The target is HigA, an addiction module antidote protein from Alphaproteobacteria, possibly represented here by a single domain.

Target sequence: MEAHGLSVTDAASHLGVTRQALTNLLTGKAGLSAEMAIRFEKVFGTRAQTLLKMQLSFELAQARANEDGIKVNPLAA

Starting nanobody (VHH) sequence: QLQLVESGGGLVQAGGSMRLSCAASRNILFDTMGWHRQAPGKQRELVAKIFLDKTSYADSVKGRFTISRDNTKNTVYLQMNSLKVEDTAVYYCAAAELLDQHRYWGQGTQVTVSS

Backbone model:
């Protein structure tokens, strides 16, 4: 019988957060915060900066896909 | 729920290259993504996996295959170089959620390497 990785409950305990907070992150209901990125670094070893850059790239790409819906009043020259 | 759709398979000459793509239906930043393959009459085997910035490979493909991800497109790639007839198989994209053991599979894409 293969030993599997952490349950959501166990991983939340290691990260020092509630199960719901971690579930929200993993399902995309919440974005990766700087504090959570540091928690992941301490537990999993991937640098917080790397995690935040990955999330930023995703969020910017999603926003640009809907860029036409972002309305602004440009500054006059 | 997570849906995975592979593409990019086909027929290629030995020594050639091919890139497989796996499009995910949601952000996969925190999932372990991987490629498995199953040749006729053999068990499905792990080829490569990626979690965050960490990768690993089966010995039979090290140096020839590269797994990568594009988080802006929720897509994982398998770049296959120096292909051999022995690489002929159906290639499956797989995802495992970071923290539990649910595994999701794509439909598979056929890769055929002719001599």
């Amino acid at each position: 019988m293969e030993a599997h990785g952490l349950s959501v409950t166990d991983a939340a305990s290691h990260l020092g957060v509630t199960r719901q907070a971690l579930t929200n992150l993993l399902t995309g209901k919440a974005g990766l915060s700087a504090e959570m990125a540091i928690r992941f670094e301490k537990v999993f070893g991937t640098r917080a900066q790397t995690l935040l850059k990955m999330q930023l790239s995703f969020e910017l790409a999603q926003a640009r896909a809907n860029e036409d819906g972002i309305k602004v009043n440009p500054l006059a020259a | 729920q997570l849906q995975l759709v592979e593409s990019g398979g086909g027929l290629v000459q030995a020594g050639g290259s091919m890139r497989l793509s796996c499009a995910a239906s949601r952000n996969i930043l925190f999932d372990t993504m991987g490629w498995h393959r199953q040749a006729p009459g053999k068990q499905r085997e792990l080829v490569a996996k990626i979690f965050l910035d960490k990768t690993s490979y089966a010995d039979s493909v090290k140096g020839r295959f590269t797994i990568s991800r594009d988080n802006t497109k929720n897509t994982v790639y398998l770049q296959m170089n120096s292909l051999k007839v022995e690489d002929t198989a159906v290639y499956y994209c797989a995802a495992a959620e970071l923290l539990d053991q649910h595994r999701y599979w794509g439909q598979g894409t056929q890769v055929t390497v002719s001599s």

Residues are numbered sequentially along each chain, not by an antibody scheme. All verdicts on binding come from prediction, with structures and outcomes computed rather than measured.

The site is a largely hydrophobic surface of helices and adjoining loops. In the binder's CDR1, N27 lies against target F58, L29 meets target M54 and Q55, and F30 covers target L25, L26, L32 and F40. In CDR2, L52 touches target T46 and L51, while D53 hydrogen-bonds to target T46. CDR3 sets L98 against target L26, F40 and F44, L99 against target V8 and L26, and Q101 against target H4. Framework T72 rests on target S57 and A61.

Each mutant is built on and compared with the template, the best design so far, beginning with the starting nanobody.

## Mutant 1: L98->M

L98->M in CDR3 is favored by the calculation. Methionine keeps leucine's contacts with target L26, F40 and F44 and also reaches V8, A11 and L22. Its longer, flexible side chain probably follows this hydrophobic pocket more closely. Nearby, binder L99 gains a backbone hydrogen bond with target L6 and packing against target F44. M98 enters the template.

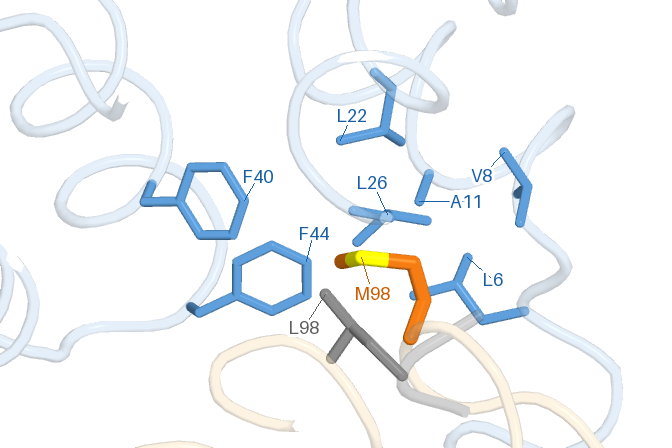
L98->M with the old side chain in gray, the new one in orange, and target residues, including V8, L22, L26, F40 and F44, in blue. Here and below, any dashes link polar atoms that lie close in one sampled model; only those that persist from model to model count as bonds in the text.

## Mutant 2: E97->D

E97->D in CDR3 is a predicted loss. Glutamate lies against target V8 and L26, but the aspartate mutant cannot be placed reliably. Since the charge is unchanged, the shorter reach may matter, though there are no dependable new contacts to confirm this. E97 stays.

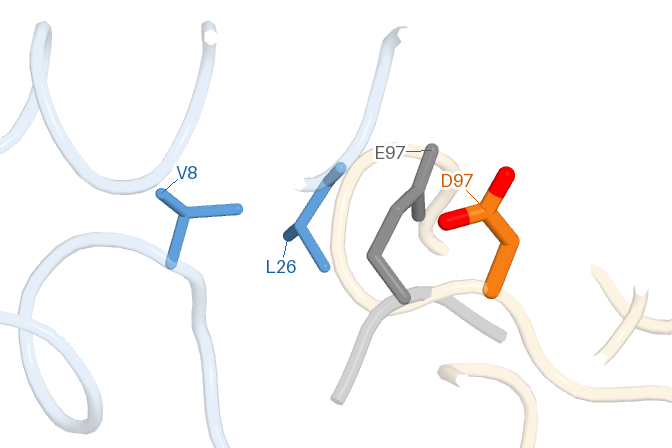
E97->D beside target V8 and L26.

## Mutant 3: D53->S/M98->L

D53->S/M98->L is predicted to be deleterious. In the template, binder D53 hydrogen-bonds to target T46 and binder M98 fills the pocket; the mutant's position on the target is uncertain. Undoing the first swap plausibly contributes, but its effect cannot be separated from the serine's. Neither swap is kept.

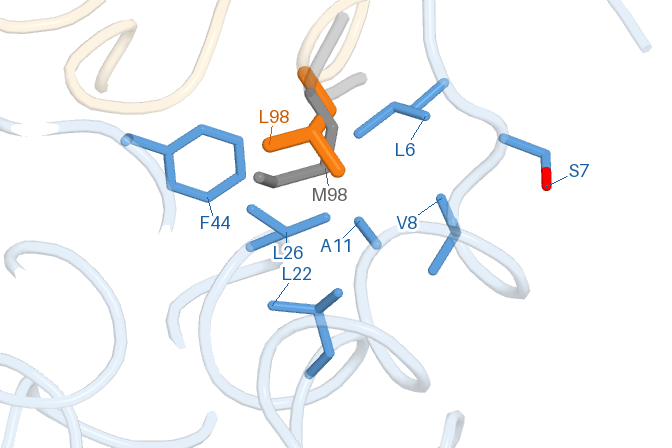
M98->L among target V8, A11, L22, L26 and F44.

## Mutant 4: L99->W

The calculation disfavors L99->W in CDR3. Leucine touches target L6 and F44 and pairs its backbone with that of L6. Tryptophan trades these contacts for target A11, L22 and L26, and the nanobody shifts, parting binder L52 from target F44. The bulky ring appears to find room at the expense of existing interactions. L99 remains.

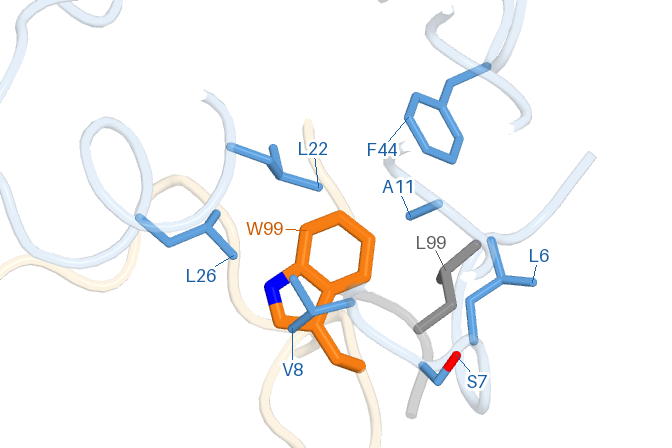
L99->W with target L6, A11, L22, L26 and F44.

## Mutant 5: H102->Y

H102->Y in CDR3 brings a large predicted gain. Histidine has no lasting contact with the target, whereas tyrosine settles against target H4 in the N-terminal loop. Its larger ring probably offers that imidazole a better packing surface. The gain comes even though binder E97 and M98 both lose contact with target V8. Y102 joins M98 in the template.

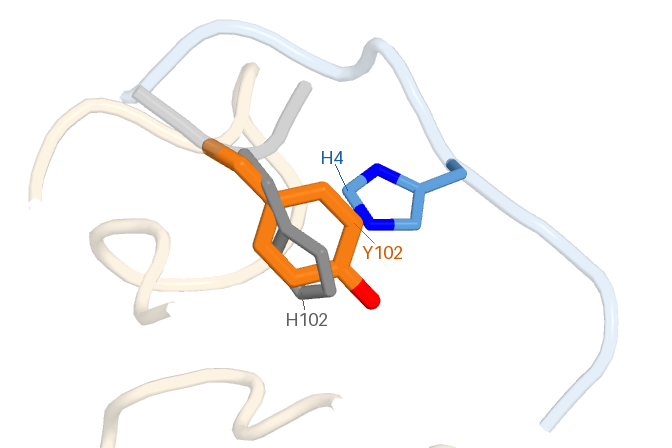
H102->Y next to target H4.

## Mutant 6: N27->R/F30->Y

The CDR1 pair N27->R/F30->Y is predicted to be neutral. Arginine retains asparagine's contact with target F58 and adds hydrogen bonds to target Q55 and the L25 backbone. Tyrosine also bonds to target Q55 and stays on L25, L26 and F40, but gives up L32. New polar contacts may merely offset lost packing and the cost of shedding water. The template is unchanged.

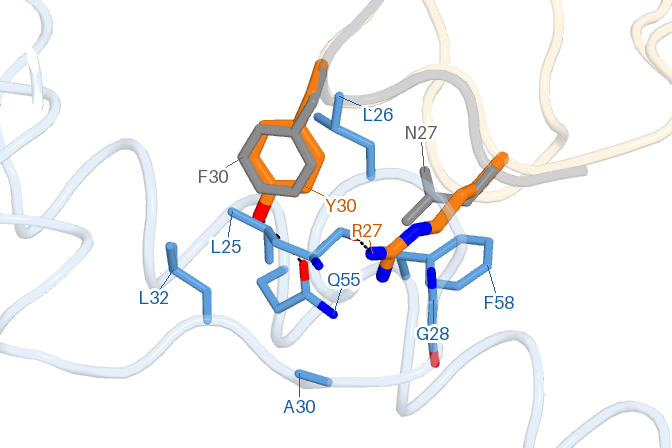
N27->R/F30->Y near target L25, L26, L32, Q55 and F58.

## Mutant 7: N27->I/D53->S

N27->I/D53->S gives a predicted loss. Isoleucine touches target F58, as asparagine does. Serine preserves aspartate's hydrogen bond to target T46 but no longer packs against it. Both mutants containing S53 fare worse, which casts suspicion on it, yet neither tests it alone. The pair is dropped.

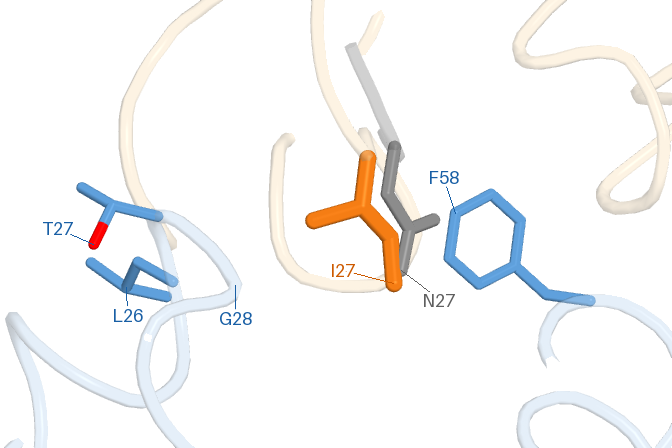
N27->I with target L26, T27, G28 and F58.

## Mutant 8: Y102->N

Y102->N is strongly disfavored by the calculation. The small amide does not maintain tyrosine's contact with target H4, and the binder moves: its F30 leaves target L32, and its M98 leaves target L22 and F40. This suggests that the CDR3 tyrosine helps seat the wider interface. Y102 is retained.

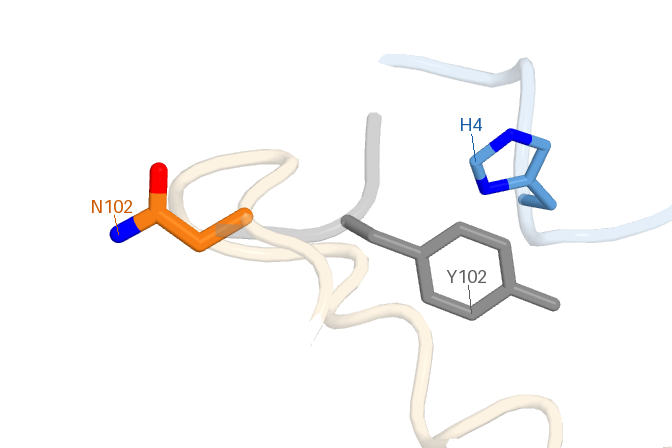
Y102->N beside target H4.

## Mutant 9: M98->W

A large predicted loss follows M98->W. Tryptophan still meets target L26, F40 and F44 and adds V8 and A11, but misses L22. Binder L99 also loses its backbone hydrogen bond with target L6. The rigid indole probably fits the pocket poorly and disturbs its neighbor, so extra hydrophobic bulk is not enough. The template keeps methionine.

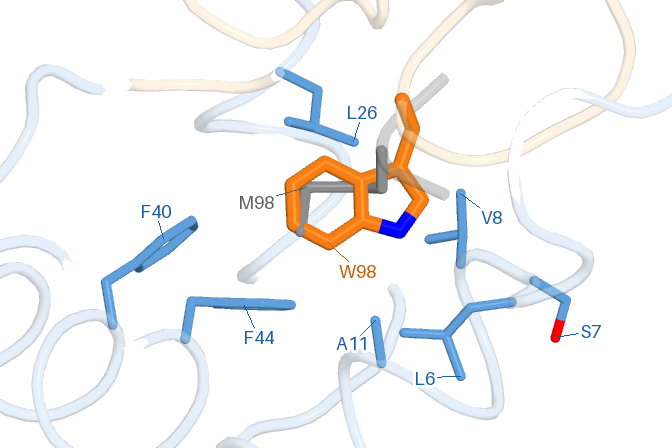
M98->W among target V8, A11, L26, F40 and F44.

## Mutant 10: Y102->Q

Y102->Q is predicted to be strongly deleterious. Although longer than asparagine, glutamine also fails to hold target H4, and the binder shifts with the same losses at its F30 and M98. With histidine and both amides falling short, a broad aromatic surface seems to be what counts. Tyrosine stays.

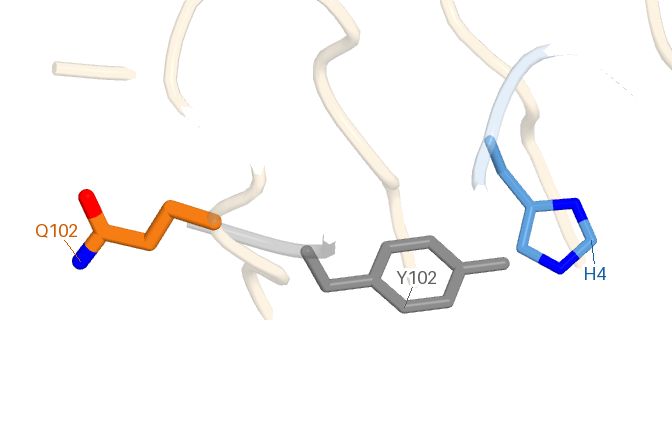
Y102->Q alongside target H4.

## Mutant 11: L52->F/E97->D

The calculation strongly disfavors L52->F/E97->D. In the template, binder L52 nestles against target F44, T46 and L51, while binder E97 only grazes target V8 and L26. No trustworthy arrangement emerges for the mutant. Phenylalanine may crowd the CDR2 contact, but D97 is already disfavored alone on an earlier template, so the cause is unresolved. Both swaps are discarded.

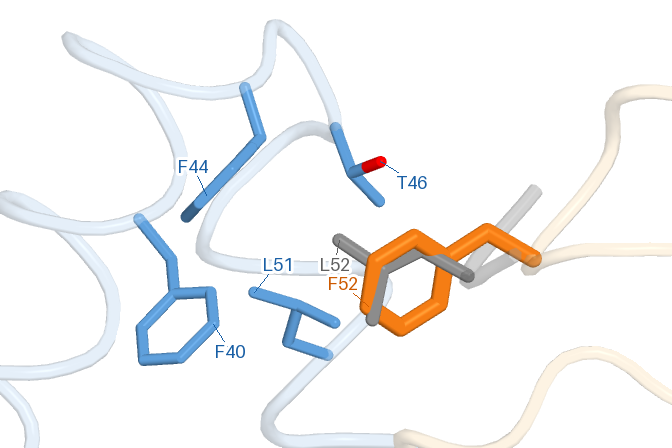
L52->F near target F40, F44, T46 and L51.

## Mutant 12: A96->S

A96->S in CDR3 comes out as a predicted loss. Alanine just brushes target H4, and serine makes no consistent contact. A hydroxyl could unsettle the base of the loop, but so small a contact change does not explain the result. A96 remains.

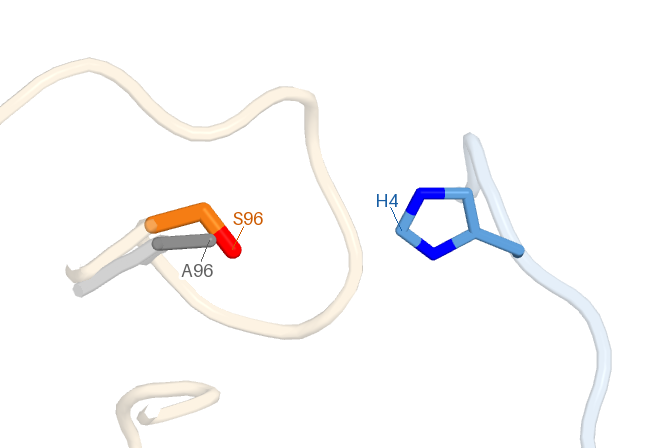
A96->S with target H4.

## Mutant 13: T32->V

T32->V in CDR1 produces a large predicted loss. Threonine scarcely reaches target H4, while valine packs against both A3 and H4, so the contacts do not account for the outcome. The two side chains are similar in size, which suggests a role for threonine's hydroxyl. The template keeps T32.

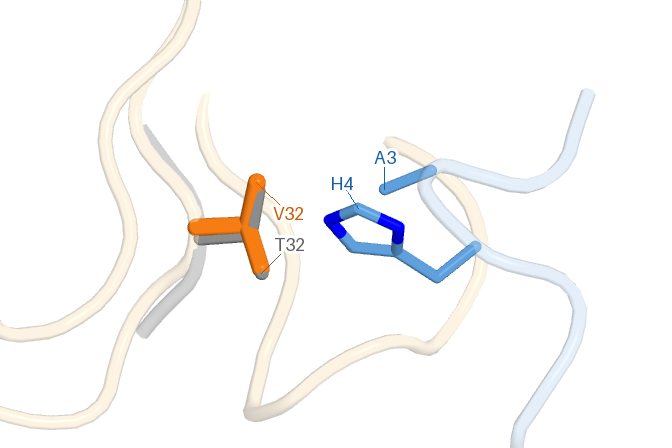
T32->V beside target A3 and H4.

## Mutant 14: D53->T/L99->N

D53->T/L99->N is disfavored by the calculation. Threonine reproduces aspartate's hydrogen bond and packing with target T46. Asparagine touches only target H4, losing leucine's backbone hydrogen bonds to target H4 and L6 and its packing on L6 and F44. The contacts point toward binder position 99, although the paired swaps leave that unproven. Neither is carried forward.

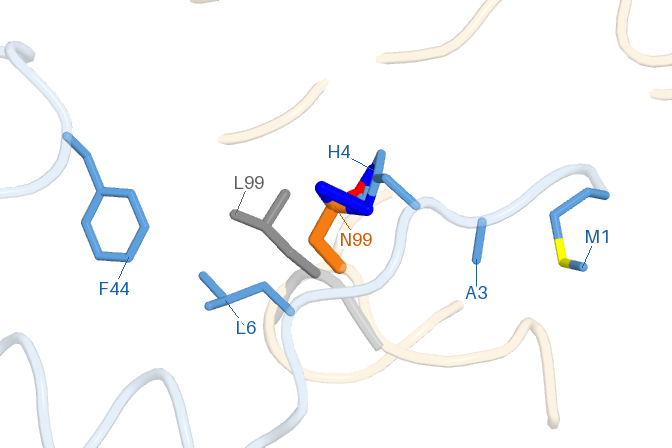
L99->N with target M1, A3, H4, L6 and F44.

## Mutant 15: L99->I

L99->I is predicted to be deleterious. Isoleucine touches target H4 and L6 but lacks leucine's backbone hydrogen bonds to them, as well as its contact with target F44. Branching closer to the main chain may hinder the pairing of CDR3 with the target loop. Leucine is kept.

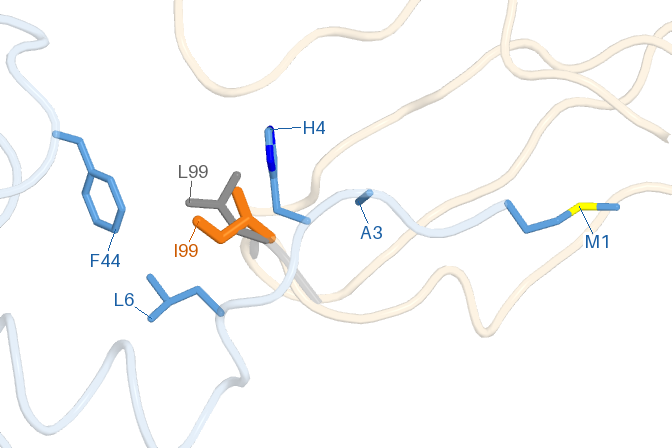
L99->I near target M1, A3, H4, L6 and F44.

## Mutant 16: N27->W/T55->I

N27->W/T55->I is predicted to be beneficial. Where asparagine touches only target F58, tryptophan also spreads over target L25, G28 and Q55 and hydrogen-bonds to the backbones of L25 and L26. In CDR2, neither T55 nor I55 makes a stable target contact. Elsewhere, binder R26 gains packing on target T27, and binder Y102 a hydrogen bond to target H4. The broad indole is the likelier contributor, but no mutant isolates it. Both swaps enter the template.

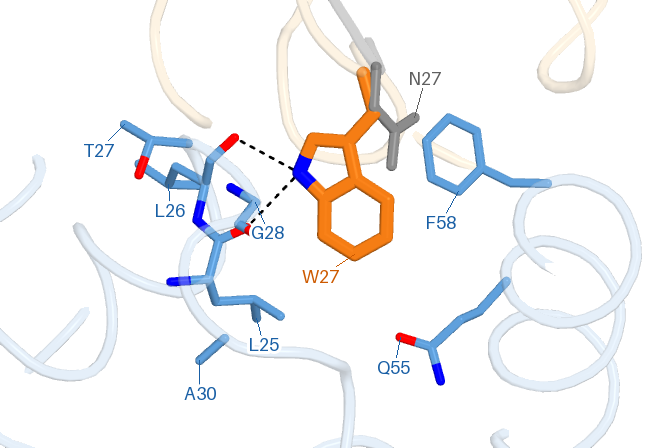
N27->W among target L25, L26, G28, Q55 and F58.

## Mutant 17: R26->F

R26->F in CDR1 is a large predicted loss. Arginine hydrogen-bonds to the backbone of target L26 and leans on target T27; phenylalanine does neither. Binder W27 also loses its packing on target L25 and its bond to target L26. A long hydrogen-bond donor probably suits this helix end, where backbone carbonyls tend to be exposed. R26 stays.

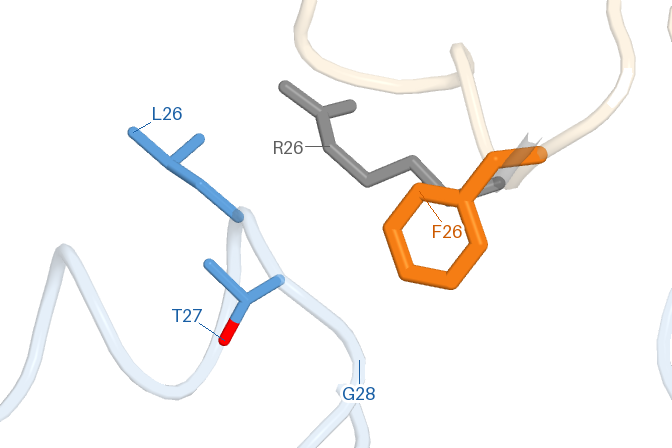
R26->F beside target L26, T27 and G28.

## Mutant 18: F30->V

The calculation is indifferent to F30->V in CDR1. Valine keeps the contacts with target L25, L26 and F40 but not L32. Binder L29 picks up target L32, and binder W27 reaches target G31, so neighbors may compensate for the smaller side chain. The template retains F30.

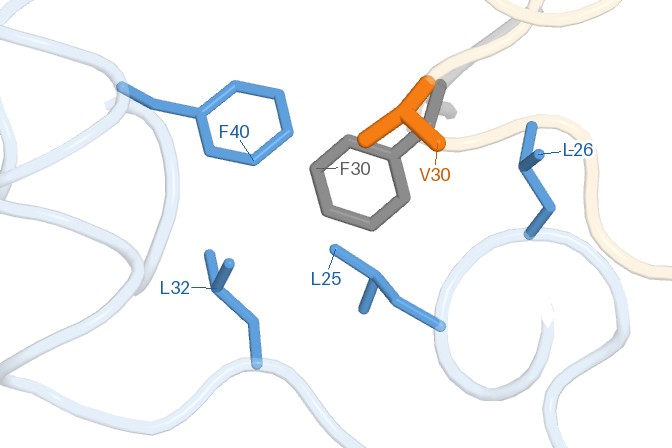
F30->V with target L25, L26, L32 and F40.

## The final design and what the target wants

The best design overall is mutant 16, which carries N27->W/T55->I/L98->M/H102->Y relative to the start. It shows a large predicted gain over the starting nanobody, and its interface is modelled with confidence.

Final sequence: QLQLVESGGGLVQAGGSMRLSCAASRWILFDTMGWHRQAPGKQRELVAKIFLDKISYADSVKGRFTISRDNTKNTVYLQMNSLKVEDTAVYYCAAAEMLDQYRYWGQGTQVTVSS

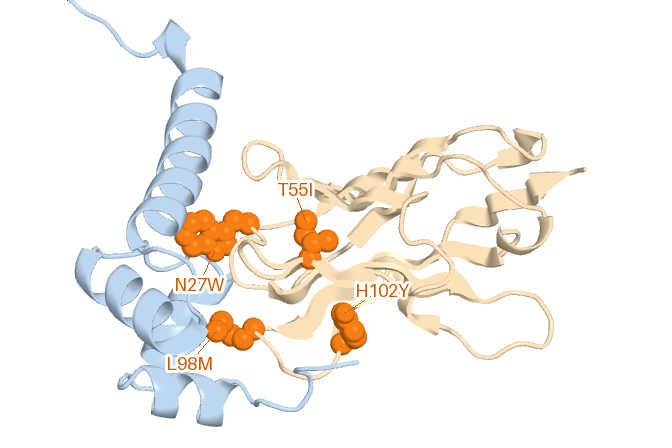
The whole final complex, with the target in pale blue, the binder in pale orange and the side chains that differ from the start as orange spheres.

The predictions favor a CDR3 that both fills the hydrophobic pocket and holds the target's N-terminal loop. Binder position 98 does best with flexible methionine, ahead of leucine or tryptophan, against target L22, L26, F40 and F44. Position 99 prefers leucine, whose backbone pairs with target G5 and L6 in the final model. Position 102 strongly prefers tyrosine against target H4 over histidine or an amide.

In CDR1, the predictions favor a long donor, R26, for the backbone of target L26, and a broad aromatic, W27, near target F58, though W27 is tested only together with I55. Binder position 30 accepts either phenylalanine or the smaller valine. In CDR2, L52 and D53 supply packing and a hydrogen bond around target T46, but the evidence for them comes only from double swaps.

The changes to avoid, by these calculations, are tryptophan at binder position 98 or 99, removal of the ring at 102, and swaps that break backbone hydrogen bonds across the interface. Similar-looking residues also need care: T32->V, A96->S, E97->D and L99->I are all predicted losses.